The target is an MmcQ/YjbR family DNA-binding protein.

Target sequence: MKYGQDPRLSQLTEICLALPEAVRCDQGQHAAFTVRKKNFAYFLNDHHGDGIVSVCAKALPGENSALIAAHPQKFYLPAYVGPRGWVGLRLDRGKIDWNEVRDLITASYLQVAPKRLAAQVEEGLG

Starting antibody Fv, numbered sequentially along each chain: VH: QVQLVQSGAEVKKPGSSVKVSCKASGYTSTVYSISWVRQAPGQGLEYLGIISMFSLFTNYNEKFKGRVTITADKSTSTAYMELSSLRSEDTAVYYCARTLLRDYSSSSGSFVWGQGTMVTVSS VL: DVVMTQSPLSLPVTLGQPASISCRSSQSLVDDDGDSNLYWFQQRPGQSPRRLIYEASNLVSGVPDRFSGSGSGTDFTLKISRVEAEDVGVYYCMQYLYYPWTFGQGTKLEIK

All structures and binding outcomes here are computed predictions, not measurements.

## Trial 1

In the starting design, our first reference, heavy-chain T30 and F54 contact target D103, heavy-chain S55 hydrogen-bonds to target E63, and heavy-chain R102 to target L110, Q111 and E122. Does heavy-chain T30L/F54S/S55T/R102Y disrupt association?

Result: Yes, predicted association is severely disrupted, and no reliable pose emerges. Lost hydrogen bonds may contribute, but no single swap can be blamed.

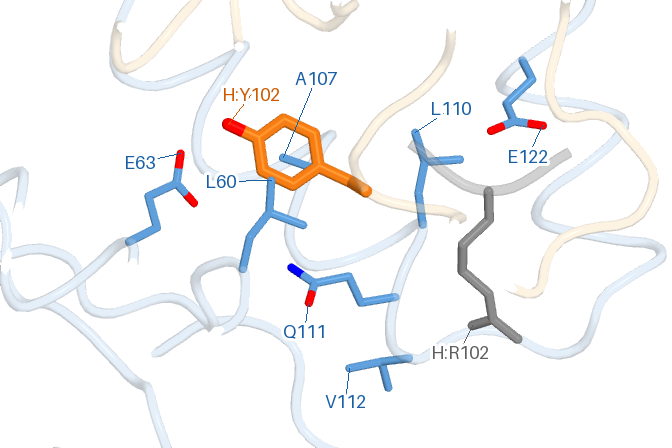
Heavy-chain R102Y on the reference pose near target L110, Q111 and E122, with the old side chain gray, the new orange and target residues blue. Dashes in these pictures mark polar contacts in a single prediction; the text counts only contacts that most of the models share.

## Trial 2

Besides its hydrogen bond, heavy-chain S55 fits against target E63 and L67. Would heavy-chain S55L leave binding unaffected?

Result: No, predicted binding drops sharply, and the antibody's placement becomes uncertain. Leucine lacks the hydroxyl and is probably too bulky here.

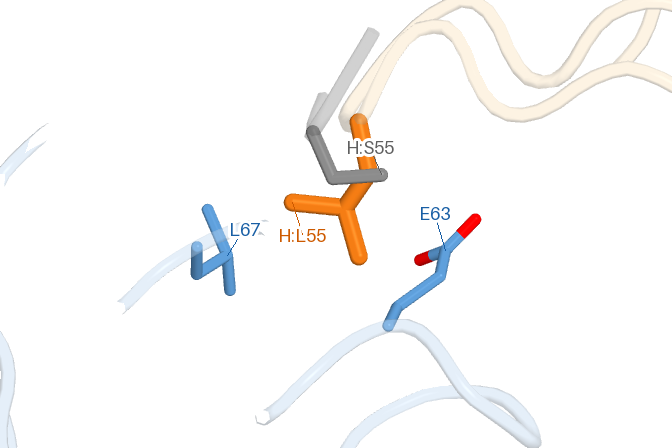
Heavy-chain S55L beside target E63 and L67.

## Trial 3

Heavy-chain T30 and R102 supply hydrogen bonds, heavy-chain Y104 rests on target K115, A118 and A119, and heavy-chain S106 grazes target E123. Should heavy-chain T30N/R102G/Y104R/S106N raise or lower binding?

Result: Neither; predicted binding is about the same, so the reference stays. The new residues make only glancing contacts, and light-chain D35 loses its packing against target K115. The contacts do not explain this tolerance.

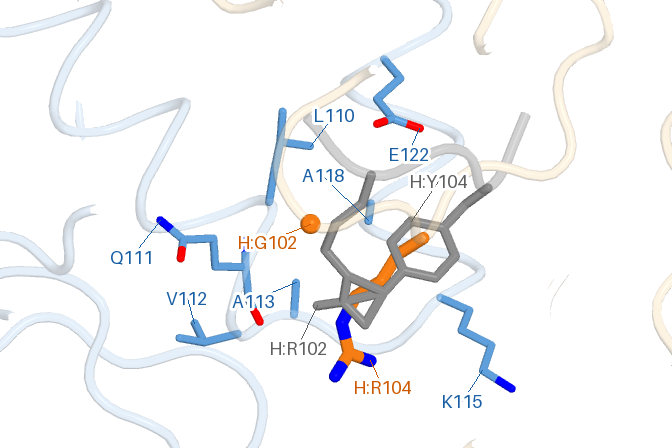
Heavy-chain R102G/Y104R near target L110, Q111, K115 and A118.

## Trial 4

Heavy-chain V31 nestles among target D103, T106, A107 and L125, and heavy-chain S55 bonds to target E63. Heavy-chain S29 and S105 only skim the surface. Does heavy-chain S29N/V31T/S55N/S105E tighten or loosen the modelled complex?

Result: It loosens it greatly, leaving no dependable pose. Possible causes include added polarity at heavy-chain 31 and crowding at heavy-chain 55.

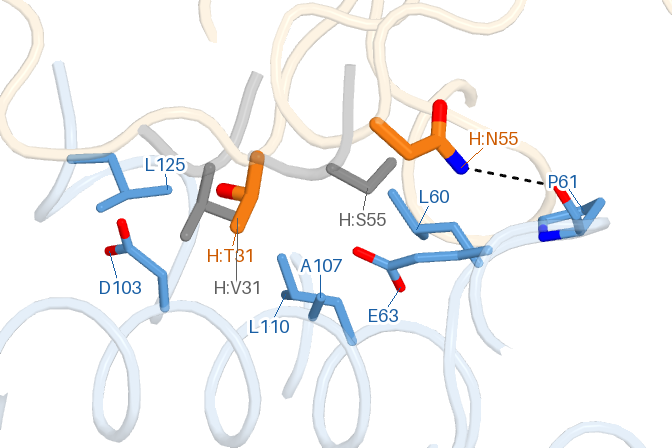
Heavy-chain V31T/S55N near target E63, D103, A107 and L125.

## Trial 5

Heavy-chain R102 lies against target L110 and Q111 and hydrogen-bonds to their backbone. Does heavy-chain R102V weaken or strengthen the antibody's grip?

Result: It weakens the predicted grip. Valine retains only the packing on target L110. Lost hydrogen bonds may matter, but glycine is tolerated alongside other swaps in trial 3, so valine's branched shape may also suit the loop poorly.

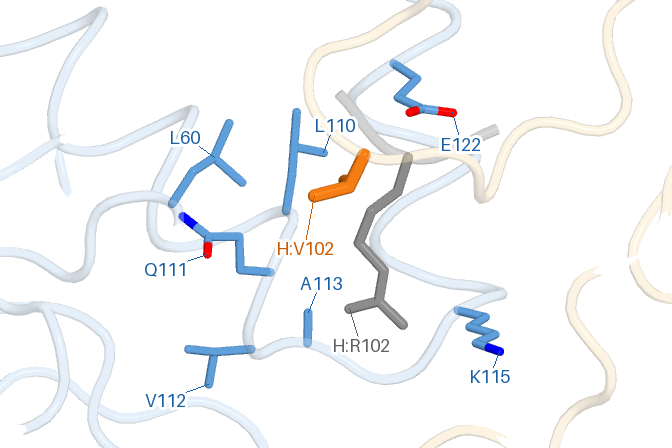
Heavy-chain R102V near target L110, Q111 and E122.

## Trial 6

Target E63 is brushed by heavy-chain S52 and bonded by heavy-chain S55, while light-chain D31 forms a salt bridge with target K115. Does heavy-chain S52R/S55D with light-chain D31N disrupt association?

Result: Yes, severely in the model, which finds no convincing arrangement. The new aspartate may repel target E63, and neutral asparagine cannot keep the salt bridge.

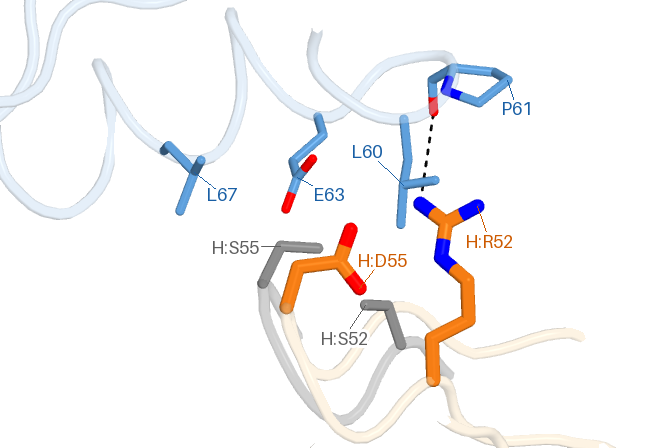
Heavy-chain S52R/S55D near target L60, P61, E63 and L67.

## Trial 7

Heavy-chain S55, heavy-chain R102 and light-chain D31 make polar contacts with target E63, L110 and K115, respectively. Would heavy-chain S55N/R102Y with light-chain D31F leave binding unaffected?

Result: No, predicted binding falls steeply, and no new contacts can be trusted. Disturbing these separate polar sites together is a plausible cause.

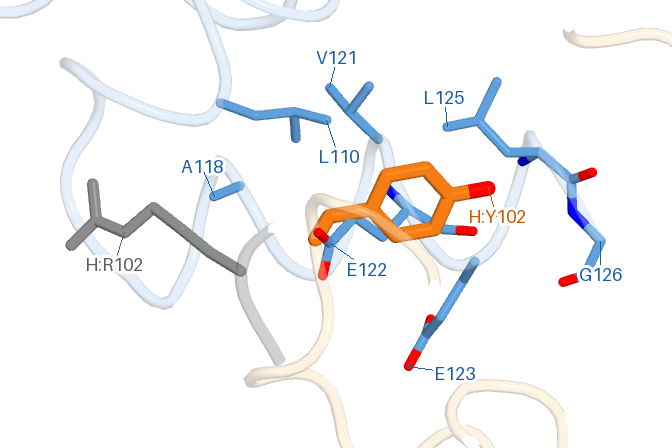
Heavy-chain R102Y laid onto the reference pose, with target L110, A118, E122 and L125.

## Trial 8

Heavy-chain S106 only just reaches target E123. Relative to the reference, should heavy-chain S106E raise or lower binding?

Result: Neither; binding is expected to stay similar, and the swap is not kept. The glutamate sits near the like-charged target E123, and heavy-chain R102 loses its bond to target Q111. Solvent may soften the repulsion at this peripheral position.

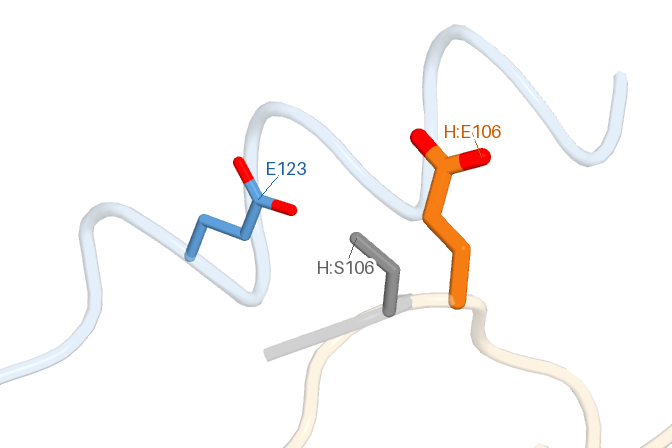
Heavy-chain S106E beside target E123.

## Trial 9

Heavy-chain L100 leans on target E122. Does heavy-chain L100N tighten or loosen the modelled complex?

Result: It tightens it greatly, and this design becomes the reference. Asparagine still meets target E122, and heavy-chain S108 gains a hydrogen bond to target E123. Heavy-chain Y104 stops packing against target K115, A118 and A119, suggesting that the benefit comes from a rearranged loop.

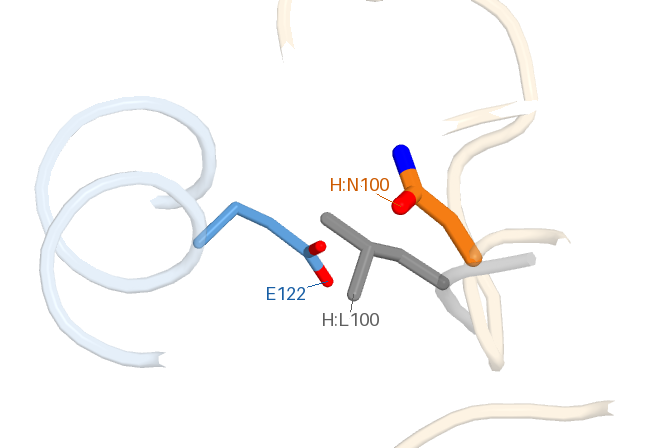
Heavy-chain L100N beside target E122.

## Trial 10

Heavy-chain S52 grazes target E63, heavy-chain F54 spans target E63, L67, D103, L104 and A107, and heavy-chain N100 meets target E122. Does heavy-chain S52T/F54L/N100I weaken or strengthen the grip?

Result: It strengthens the predicted grip, and all three swaps enter the reference. Threonine hydrogen-bonds to target E63, leucine covers target D103 and L104, and isoleucine stays on target E122. Heavy-chain R98 gains a bond to the backbone of target G126, and heavy-chain Y104 settles on target P61. These gains may outweigh the loss of the heavy-chain S108 bond, though no swap can be credited alone.

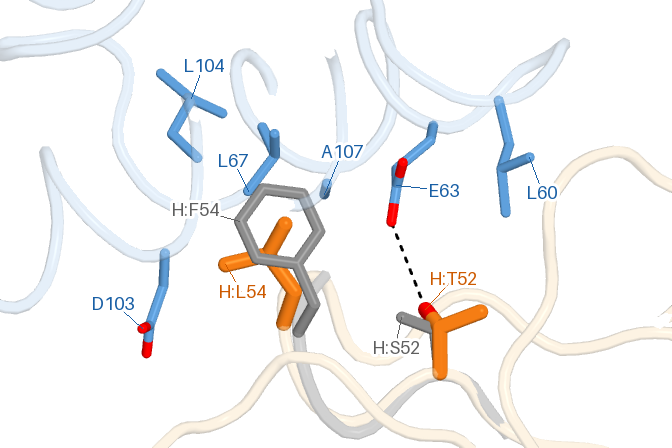
Heavy-chain S52T/F54L near target E63, L67, D103 and L104.

## Trial 11

Heavy-chain V31 sits against the patch around target A107, while light-chain D31 and D33 form salt bridges with target K115. Does heavy-chain V31R with light-chain D31W/D33W disrupt association?

Result: Yes, predicted association suffers badly, with no settled pose. Arginine may not fit valine's space, and tryptophans offer the lysine no negative charge.

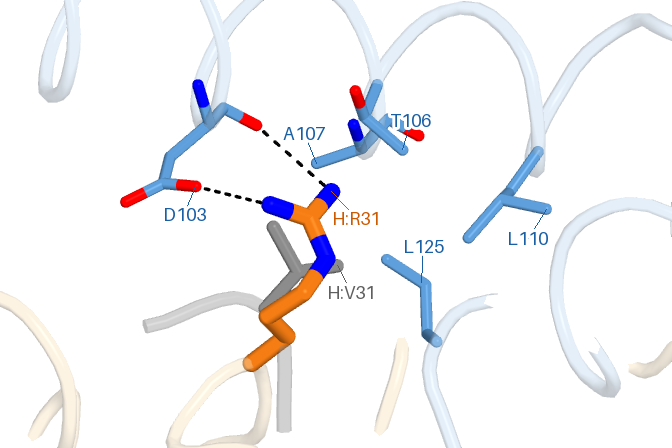
Heavy-chain V31R near target D103, T106, A107 and L125.

## Trial 12

Target D103 is skimmed by heavy-chain S29 and hydrogen-bonded by heavy-chain T30. Heavy-chain I100 rests on target E122, and light-chain E55 grazes target K115. Would heavy-chain S29R/T30P/I100M with light-chain E55Y leave binding unaffected?

Result: Yes, predicted binding is essentially unaffected, and the reference stays. The new arginine forms a salt bridge with target D103 and hydrogen-bonds to target T106 and the backbone of target R102, whose positive charge is also close. Proline touches target D103 without hydrogen bonds, while methionine and tyrosine lie against target E122 and K115, respectively. Gains and losses probably cancel.

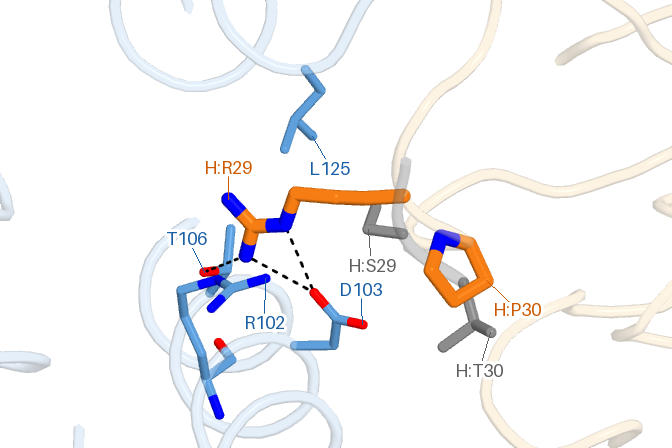
Heavy-chain S29R/T30P near target R102, D103, T106 and L125.

## Trial 13

Heavy-chain T30 and L54 contact target D103, heavy-chain S55 bonds to target E63, and light-chain D31 pairs with target K115. Should heavy-chain T30G/L54P/S55N with light-chain D31Y raise or lower binding?

Result: Lower it, by a large predicted margin, and the pose is unresolved. Proline may distort its loop, compounding the loss of polar contacts.

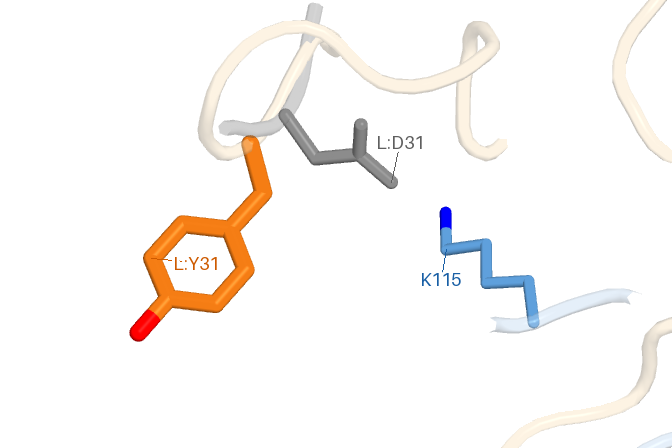
Light-chain D31Y laid onto the reference pose beside target K115.

## Trial 14

Heavy-chain Y104 now lies against target L60 and P61. Does heavy-chain Y104N tighten or loosen the modelled complex?

Result: It loosens it greatly. Asparagine merely brushes target K115 and is probably too short and polar to cover the nonpolar patch. The longer arginine is tolerated in trial 3, though with other swaps and different loop contacts.

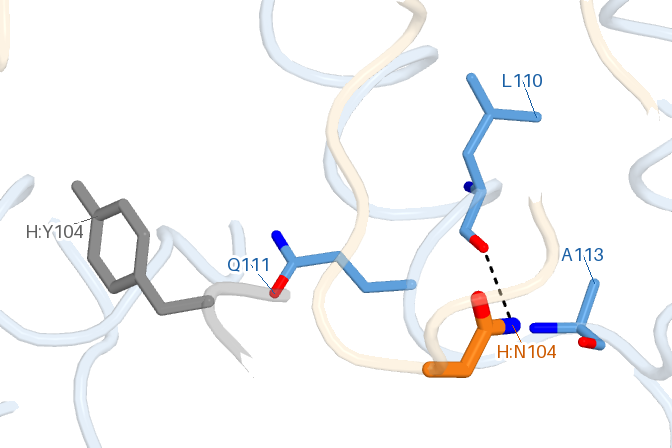
Heavy-chain Y104N, with the reference laid onto the new pose, near target L110, Q111 and A113.

## Trial 15

Heavy-chain V31 packs around target A107, heavy-chain T52 bonds to target E63, heavy-chain R102 now makes only faint contacts, and light-chain D33 pairs with target K115. Does heavy-chain V31Y/T52K/R102Q with light-chain D33Q weaken or strengthen the grip?

Result: It weakens the predicted grip drastically, and the antibody cannot be placed reliably. Crowding at heavy-chain 31 and 52 and the lost light-chain charge could each contribute.

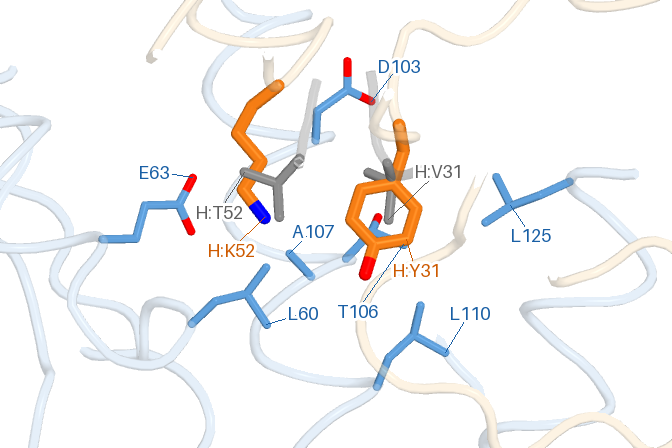
Heavy-chain V31Y/T52K near target E63, D103, A107 and L125.

## Trial 16

Heavy-chain D103 lightly touches target L60, while heavy-chain S106 and light-chain Y98 and Y99 have no consistent target contact. Does heavy-chain D103G/S106A with light-chain Y98Q/Y99L disrupt association?

Result: No, predicted association is promoted, and these swaps are kept. Glycine skims target L60, P61 and Q111, the other new residues make no lasting contact, and heavy-chain Y104 loses its packing on target L60. The contacts do not explain the gain; a change in loop shape might.

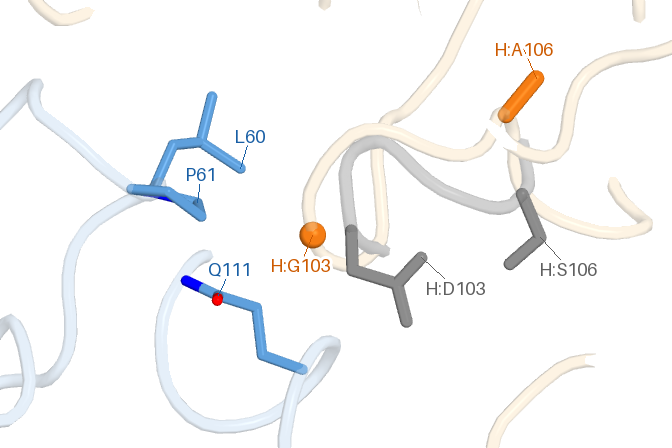
Heavy-chain D103G/S106A with target L60, P61 and Q111.

## What the target wants

The best design comes from trial 16 and is predicted to bind far better than the start. It carries heavy-chain S52T/F54L/L100I/D103G/S106A and light-chain Y98Q/Y99L.

Final sequence: VH: QVQLVQSGAEVKKPGSSVKVSCKASGYTSTVYSISWVRQAPGQGLEYLGIITMLSLFTNYNEKFKGRVTITADKSTSTAYMELSSLRSEDTAVYYCARTILRGYSASSGSFVWGQGTMVTVSS VL: DVVMTQSPLSLPVTLGQPASISCRSSQSLVDDDGDSNLYWFQQRPGQSPRRLIYEASNLVSGVPDRFSGSGSGTDFTLKISRVEAEDVGVYYCMQYLQLPWTFGQGTKLEIK

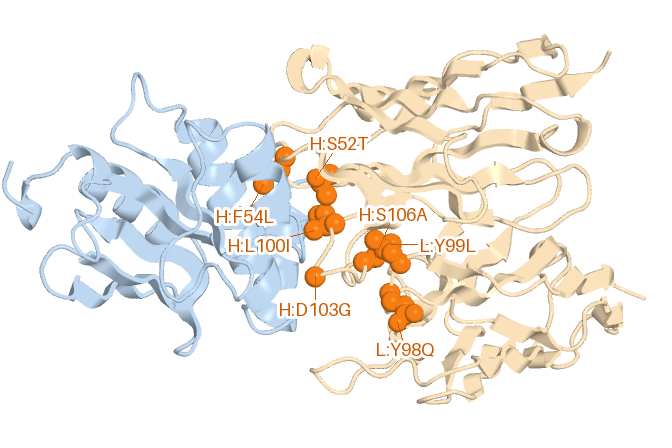
The final complex, with the target pale blue, the antibody pale orange and side chains that differ from the start as orange spheres.

The predictions favor a small hydroxyl side chain, serine, at heavy-chain 55 for target E63, and a large one, tyrosine, at heavy-chain 104 against target P61. They prefer arginine to valine at heavy-chain 102, by the backbone of target L110. Combined swaps also suggest keeping compact, nonpolar heavy-chain V31 near target A107 and the acidic light-chain D31 and D33, which surround target K115 together with light-chain D35 and E55.

Heavy-chain 100, against target E122, accepts both polar and nonpolar residues, and every predicted gain includes a swap in its loop. The changes to avoid are replacing heavy-chain S55, putting a short polar residue at heavy-chain 104 and, less certainly, enlarging heavy-chain V31 or removing the charges of light-chain D31 and D33.